Fitting a nanobody to a DUF2087 protein

The target is a DUF2087 domain-containing protein from Micrococcales, and its site poses a problem of mixed chemistry. An exposed tryptophan lies among acidic side chains, a proline, threonines and valines, spread over short strands and loops. A binder has to cover the greasy parts while leaving the polar groups with partners or access to water. Every structure here is a prediction, and each change in binding is a computer model's assessment of that structure rather than a measurement.

Target sequence: MDRARSSDPTGVGDPAPATPPASVARFFRHGTLPVMPRRLADRDRVLAYVASRTLPVDDPVGERALTLRLAELTRDPVGLRRALVDAGLVTRTRDGAEYWRTRVTEFDAL

Starting nanobody: DVQLVESGGGLVQPGGSLRLSCAASESIAGIKILAWYRQGPGEQRELVAVILSSGSLYYADSVKGRFTISRDNAKNMVYLLMSNLRPEDTAVYYCNRNFRRPWGQGTQVTVSS

This is the structural model for those sequences.
């Protein structure tokens, strides 16, 4: 398989696209998430997209930086950050200084 | 690409100790996330411990207080010191850069009386 000429050679580390994919697009309005989905499966998929949009797999992110990225997606970035951790998509140090991805999602580039 | 090779597994009695080693083919100094994972029979691979380049650490609840991850950038090594081993720690252990493919062959740890 010849992928040496791909324009995205490290695709697992790249953020998911800013335009939500069709599988989650109905939950976003103008690029933002006005409310969390009620169904758990939809919630899980939306959170997976948010994780892949905001945290690269290979790079820890500071709390302030992550919160600013999440604020582009929601009026409640602290709540969304907590939801990412509760879902097991993101883990943080005890002092909350660094956050990193602890799961790959369907929205990560391969 | 960095290749990571696990070693140091073996058969040990409950309560015993074992140190796993992970040798990197290149410098690990620029690698921001290094981790140990394990996979028991018929189970999914699970995260055990993480060491960030900042020096920050993470442990799964099941191993907290018993396992210690460390890294030696000068020797390009990652270690997992396992103490007070239990039968449920039996698994193949893998060293990785946060779910990066390909996975190594791993090193088998078996805790049995």

Residues are numbered sequentially along each chain, not by an antibody scheme. In the starting model, the nanobody's CDR1 lies against target Asp58, Asp59 and Pro60. CDR2 meets target Glu98 and Trp100, while CDR3 reaches target Val57, Asp58 and the stretch from Arg101 to Val104. Each candidate is one mutation of the current lead, which at first is the starting nanobody.

1. The first candidate changes Asn98 to Glu in CDR3, and predicted affinity decreases. The asparagine hydrogen-bonds to the backbone of target Val57 and Arg101, whereas the mutant has no reliable modelled pose. Glutamate is longer and cannot donate hydrogen bonds, so it plausibly fails to replace those links.

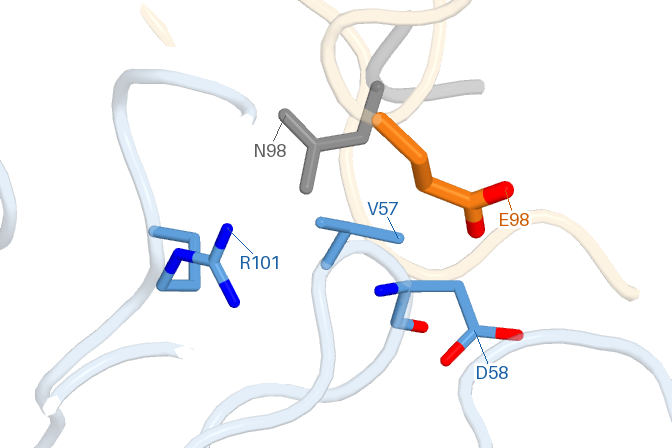
Asn98 to Glu near target Val57, Asp58 and Arg101, with the old side chain in gray, the new one in orange and target residues in blue. In every panel, a dashed line is a polar contact in that particular model; the text goes by what most predictions agree on, which may be fewer bonds.

2. Changing Ser56 to Gln in CDR2 leaves predicted affinity about the same. The serine's hydrogen bond to target Glu98 gives way to glutamine resting against target Thr93. One modest contact may simply offset the other, and the lead keeps its serine.

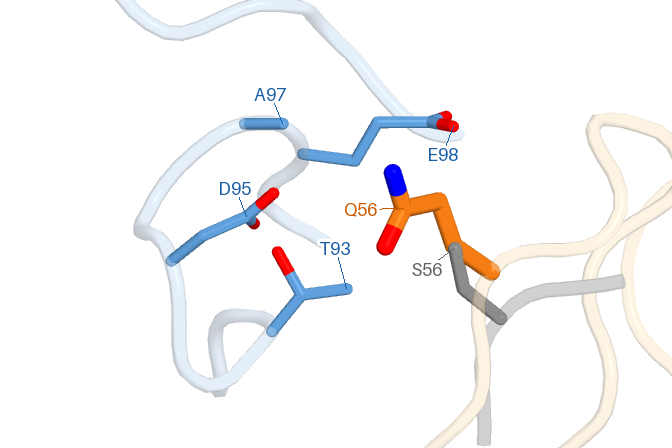
Ser56 to Gln, shown with target Thr93 and Glu98.

3. With Lys32 to Gly in CDR1, the nanobody is expected to bind about as well as before. Lysine lies against target Asp59 and Pro60 and forms a salt bridge with the aspartate, while glycine only grazes them. The charge pair seems to add little, perhaps because water competes for both partners. Lys32 stays.

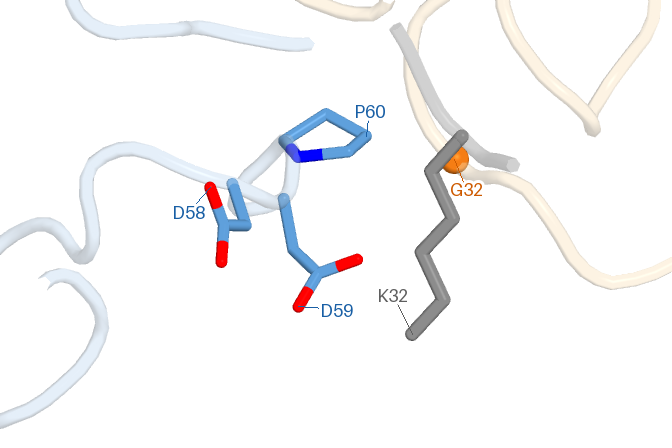
Lys32 to Gly, beside target Asp59 and Pro60.

4. Leu52 to Val, in CDR2, is expected to give a weaker binder. Leucine touches target Pro60, Glu98 and Trp100, and with valine the model cannot place the nanobody with confidence. A shorter side chain may be unable to span these residues, though there is no dependable structure to confirm it.

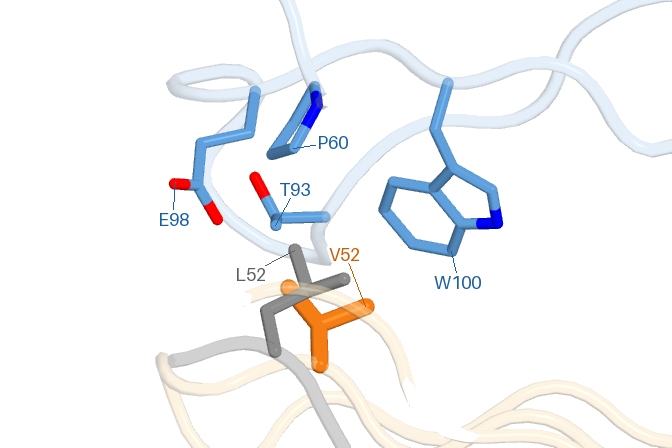
Leu52 to Val, among target Pro60, Glu98 and Trp100.

5. Next comes Phe99 to Leu in CDR3, and predicted affinity increases sharply. Both side chains sit against target Thr102, Arg103 and Val104, so the contacts alone do not explain the gain. A smaller, branched hydrocarbon may fit this stretch more comfortably than a flat ring. This candidate becomes the current lead.

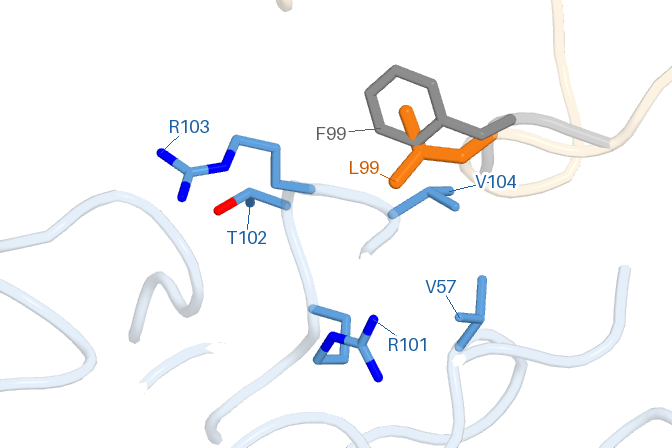
Phe99 to Leu, alongside target Thr102, Arg103 and Val104.

6. Mutating Ile33 to Gln in CDR1 causes a large decrease in predicted affinity. Isoleucine nestles against target Asp58, Asp59, Pro60 and Trp100. Glutamine keeps Asp58 and Pro60 and adds a hydrogen bond to the target's Val57 backbone, but loses the other two. Meanwhile, the nanobody's Asn98 loses both backbone hydrogen bonds and its Arg100 loses a salt bridge to target Asp58. CDR3 picks up some new packing, which apparently cannot make up for the disruption.

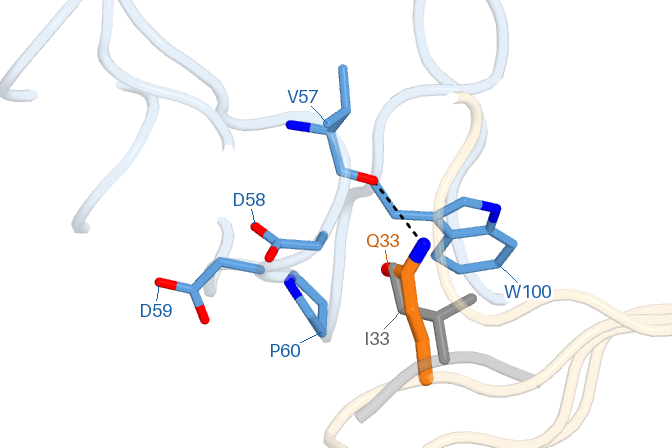
Ile33 to Gln, with target Val57, Asp58, Asp59, Pro60 and Trp100.

7. Predicted affinity decreases when Leu99 changes to Asn in CDR3. Where leucine covers target Thr102, Arg103 and Val104, asparagine just brushes Thr102, and the nanobody's Ile33 also slips away from target Asp59. The two side chains are similar in shape, which suggests that leucine's nonpolar surface matters here.

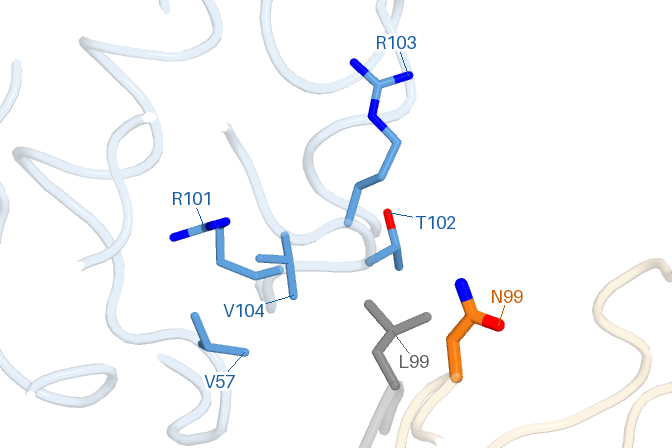
Leu99 to Asn, near target Thr102, Arg103 and Val104.

8. The candidate carrying Val50 to Ile in CDR2 is expected to be a weaker binder. Either residue contacts target Trp100, so no lost partner accounts for the result. The extra carbon may crowd a spot that valine already fills.

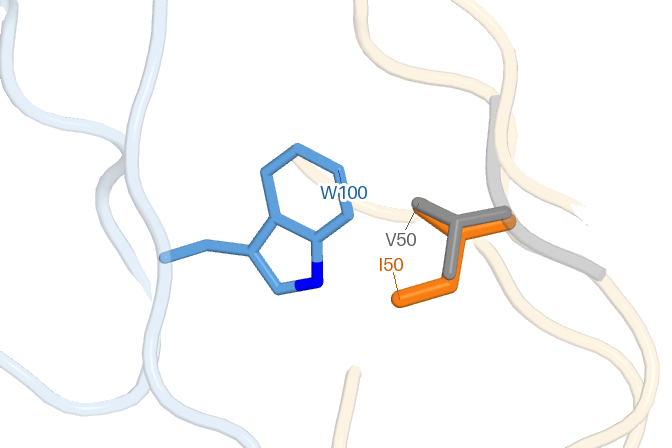
Val50 to Ile, next to target Trp100.

9. Back in CDR1, Ile33 to Tyr makes predicted affinity decrease steeply. Isoleucine's fit between the target's Asp58 to Pro60 loop and Trp100 is replaced by a complex too uncertain to interpret. A rigid ring with a polar tip may not suit this space.

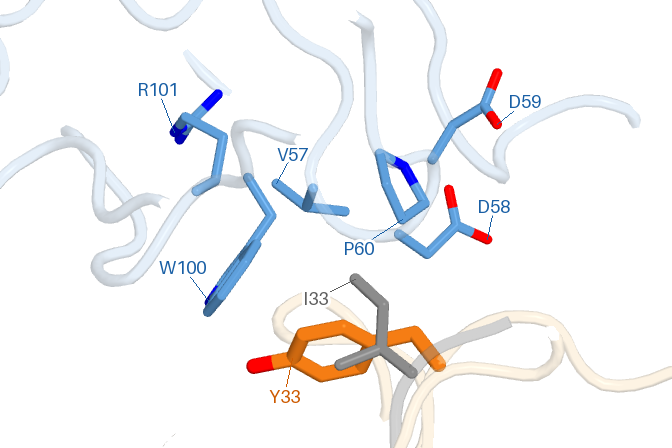
Ile33 to Tyr, by target Asp58, Asp59, Pro60 and Trp100.

10. Ile33 to Trp, at the same CDR1 position, is expected to produce a much weaker binder. Again, no trustworthy pose emerges. Tryptophan offers plenty of hydrophobic surface, but is probably too bulky for the place isoleucine occupies beside target Pro60 and Trp100.

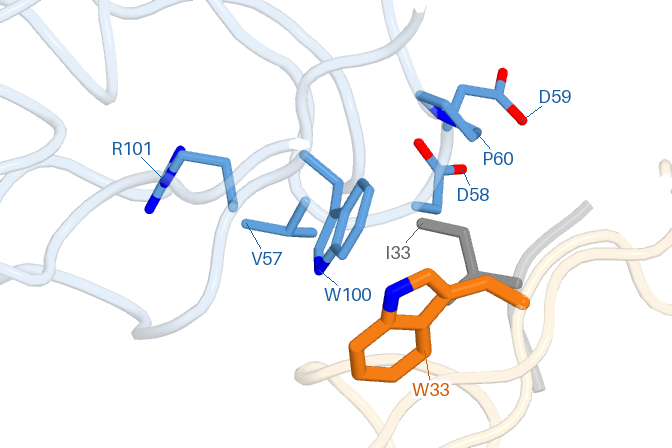
Ile33 to Trp, shown with target Asp58, Pro60 and Trp100.

11. For Ile33 to Arg, predicted affinity decreases by a wide margin. A positive charge could in principle pair with target Asp58 or Asp59, both of which isoleucine touches, but the model finds no convincing arrangement. Compact, nonpolar packing appears to count for more here than matching the nearby charges.

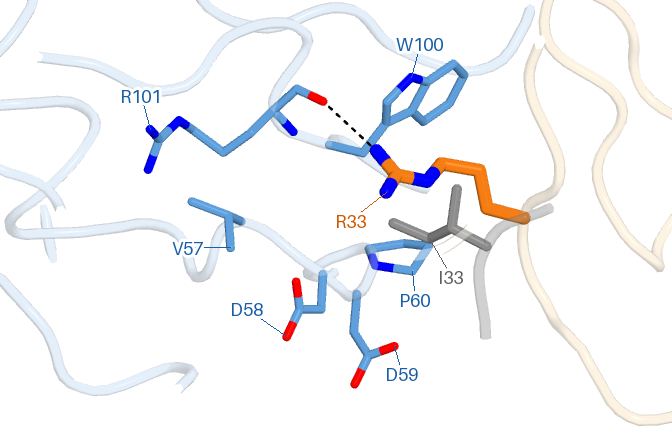
Ile33 to Arg, near target Asp58, Asp59, Pro60 and Trp100.

12. Changing Tyr58 to Ile in CDR2 is expected to weaken binding. Tyrosine lies across target Thr91 and Trp100, while isoleucine reaches only the tryptophan. The nanobody's Leu52 also loses touch with target Pro60. A broad ring probably covers this strand surface better than a short, branched chain.

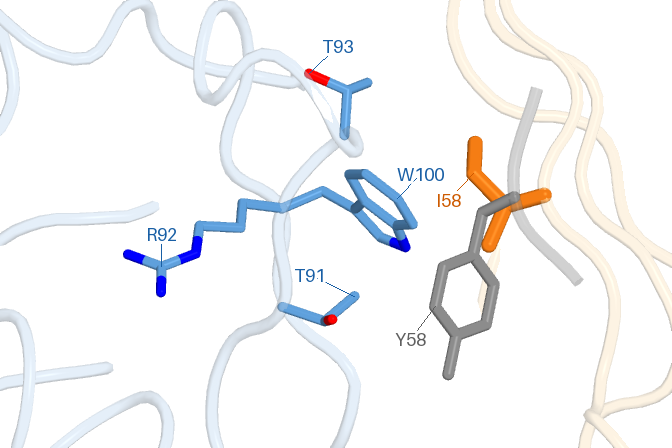
Tyr58 to Ile, facing target Thr91 and Trp100.

13. With Tyr58 to Trp at that position, predicted affinity increases. The new ring keeps contact with target Trp100, though not Thr91. Elsewhere, the nanobody's Leu99 gains target Val57, and its Lys64 is no longer close to the like charge of target Arg94. The benefit could come from the larger aromatic face, these shifts, or both. The current lead now carries Trp58 and Leu99.

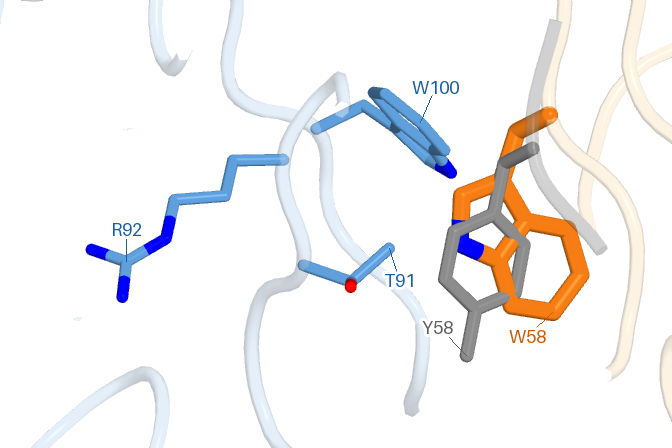
Tyr58 to Trp, with target Thr91, Arg92 and Trp100.

14. Trp58 to Gln in CDR2 yields what is expected to be a weaker binder. Glutamine still touches target Trp100 and adds a hydrogen bond to the backbone of target Arg92, but the nanobody's Leu99 loses target Val57. The added bond seems a poor exchange for an aromatic face, consistent with both rings faring better here than either non-aromatic residue.

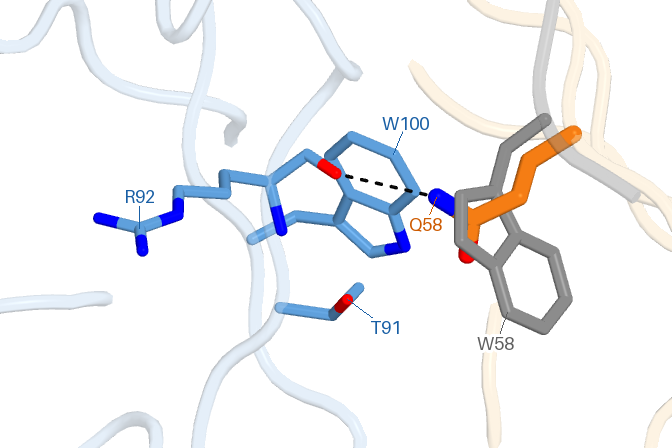
Trp58 to Gln, beside target Arg92 and Trp100.

15. In CDR3, Leu99 to Tyr brings a large decrease in predicted affinity. Leucine contacts target Val57, Thr102, Arg103 and Val104, and tyrosine retains only Thr102. The nanobody's Trp58 gains target Thr91, but its Lys64 again comes near target Arg94. Together with the phenylalanine and asparagine results, this suggests a preference for a medium-sized aliphatic side chain.

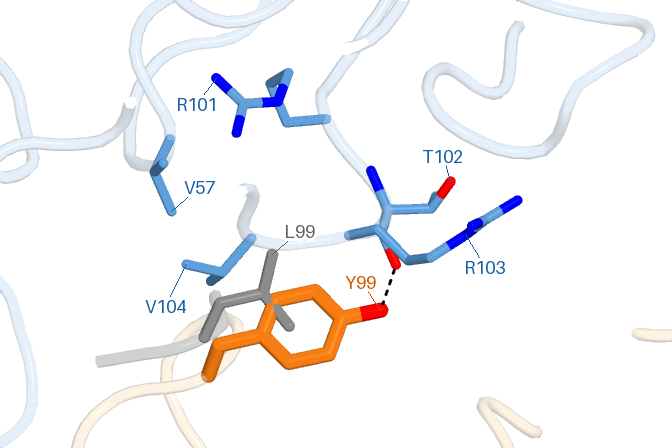
Leu99 to Tyr, with target Val57, Thr102, Arg103 and Val104.

16. The candidate with Leu52 to Phe in CDR2 is expected to be a stronger binder. In the current lead, leucine touches target Glu98 and Trp100, and phenylalanine extends to Pro60 as well. The nanobody's framework Leu47 gains packing against target Trp100, Ser56 against Glu98 and Trp58 against Thr91, while Lys32 and Ile33 stop packing against target Asp59. The order from valine to leucine to phenylalanine suggests there is room to fill here. Phe52 joins the lead.

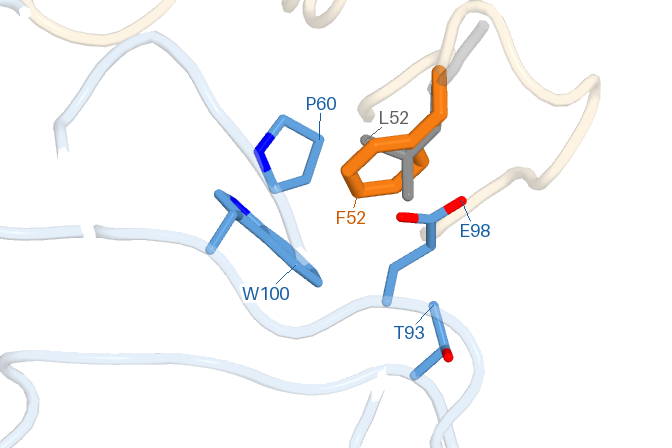
Leu52 to Phe, among target Pro60, Glu98 and Trp100.

17. Ile33 to Tyr returns in CDR1, now alongside Phe52 and Trp58, and predicted affinity decreases. This time there is a pose to inspect: isoleucine contacts target Pro60 and Trp100, whereas tyrosine contacts Asp58 and Trp100. The penalty is milder than before, but the ring still seems a poorer match for the space beside the proline.

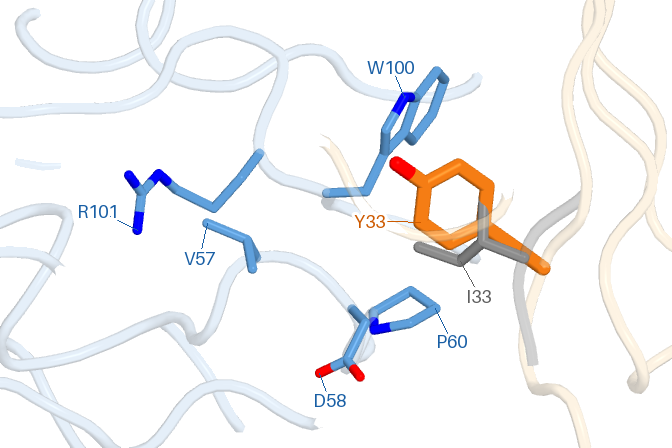
Ile33 to Tyr, shown with target Asp58, Pro60 and Trp100.

18. Changing the nanobody's Arg100 to Ile in CDR3 leaves predicted affinity essentially unchanged. Arginine's salt bridge with target Asp58 is exchanged for isoleucine packing against Val12 in a target helix. The two interactions may be of similar worth, and the lead keeps arginine.

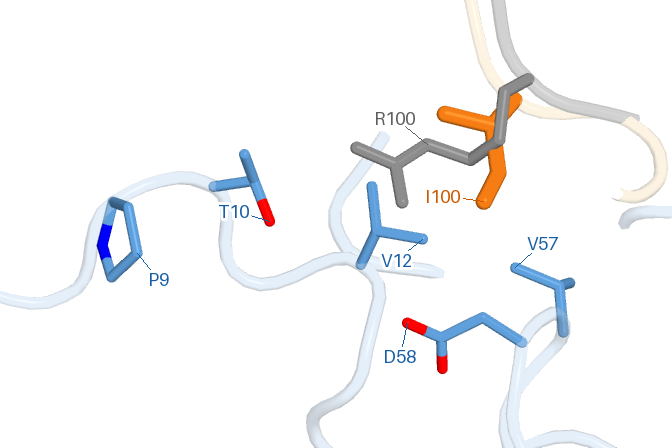
Arg100 to Ile, near target Val12 and Asp58.

The best design overall is candidate 16, which combines Leu52 to Phe, Tyr58 to Trp and Phe99 to Leu. Its interface is modelled with confidence, and it is expected to be a much stronger binder than the starting nanobody.

Final nanobody: DVQLVESGGGLVQPGGSLRLSCAASESIAGIKILAWYRQGPGEQRELVAVIFSSGSLWYADSVKGRFTISRDNAKNMVYLLMSNLRPEDTAVYYCNRNLRRPWGQGTQVTVSS

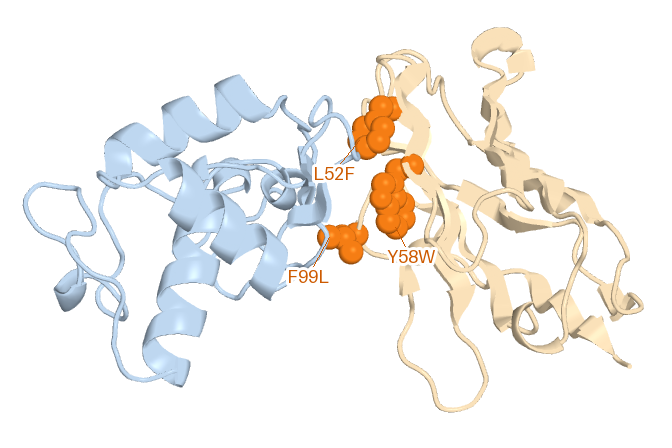
The whole final complex, with the target in pale blue, the nanobody in pale orange and the side chains that differ from the start as orange spheres.

The predictions favor a carefully sized hydrophobic surround for target Trp100. On the nanobody, that means large aromatic rings at 52 and 58, with Phe52 reaching target Pro60 and Glu98 and Trp58 reaching target Thr91 and Thr93. Compact, branched Ile33 and Val50 complete the cluster with framework Leu47. In CDR3, the predictions favor leucine at 99 against target Val57 and Thr102 to Val104, and asparagine at 98 for its hydrogen bonds to the target backbone.

The nanobody's Lys32, Ser56 and Arg100 look more negotiable, since each can give up its polar contact in the substitution tried with little predicted change. The choices to avoid, by these predictions, are bulky or polar residues at 33, extra bulk at 50, a shorter chain at 52, loss of the ring at 58, glutamate at 98, and aromatic or polar side chains at 99. A new hydrogen bond does not appear to compensate for giving up a well-fitted hydrophobic side chain at this site.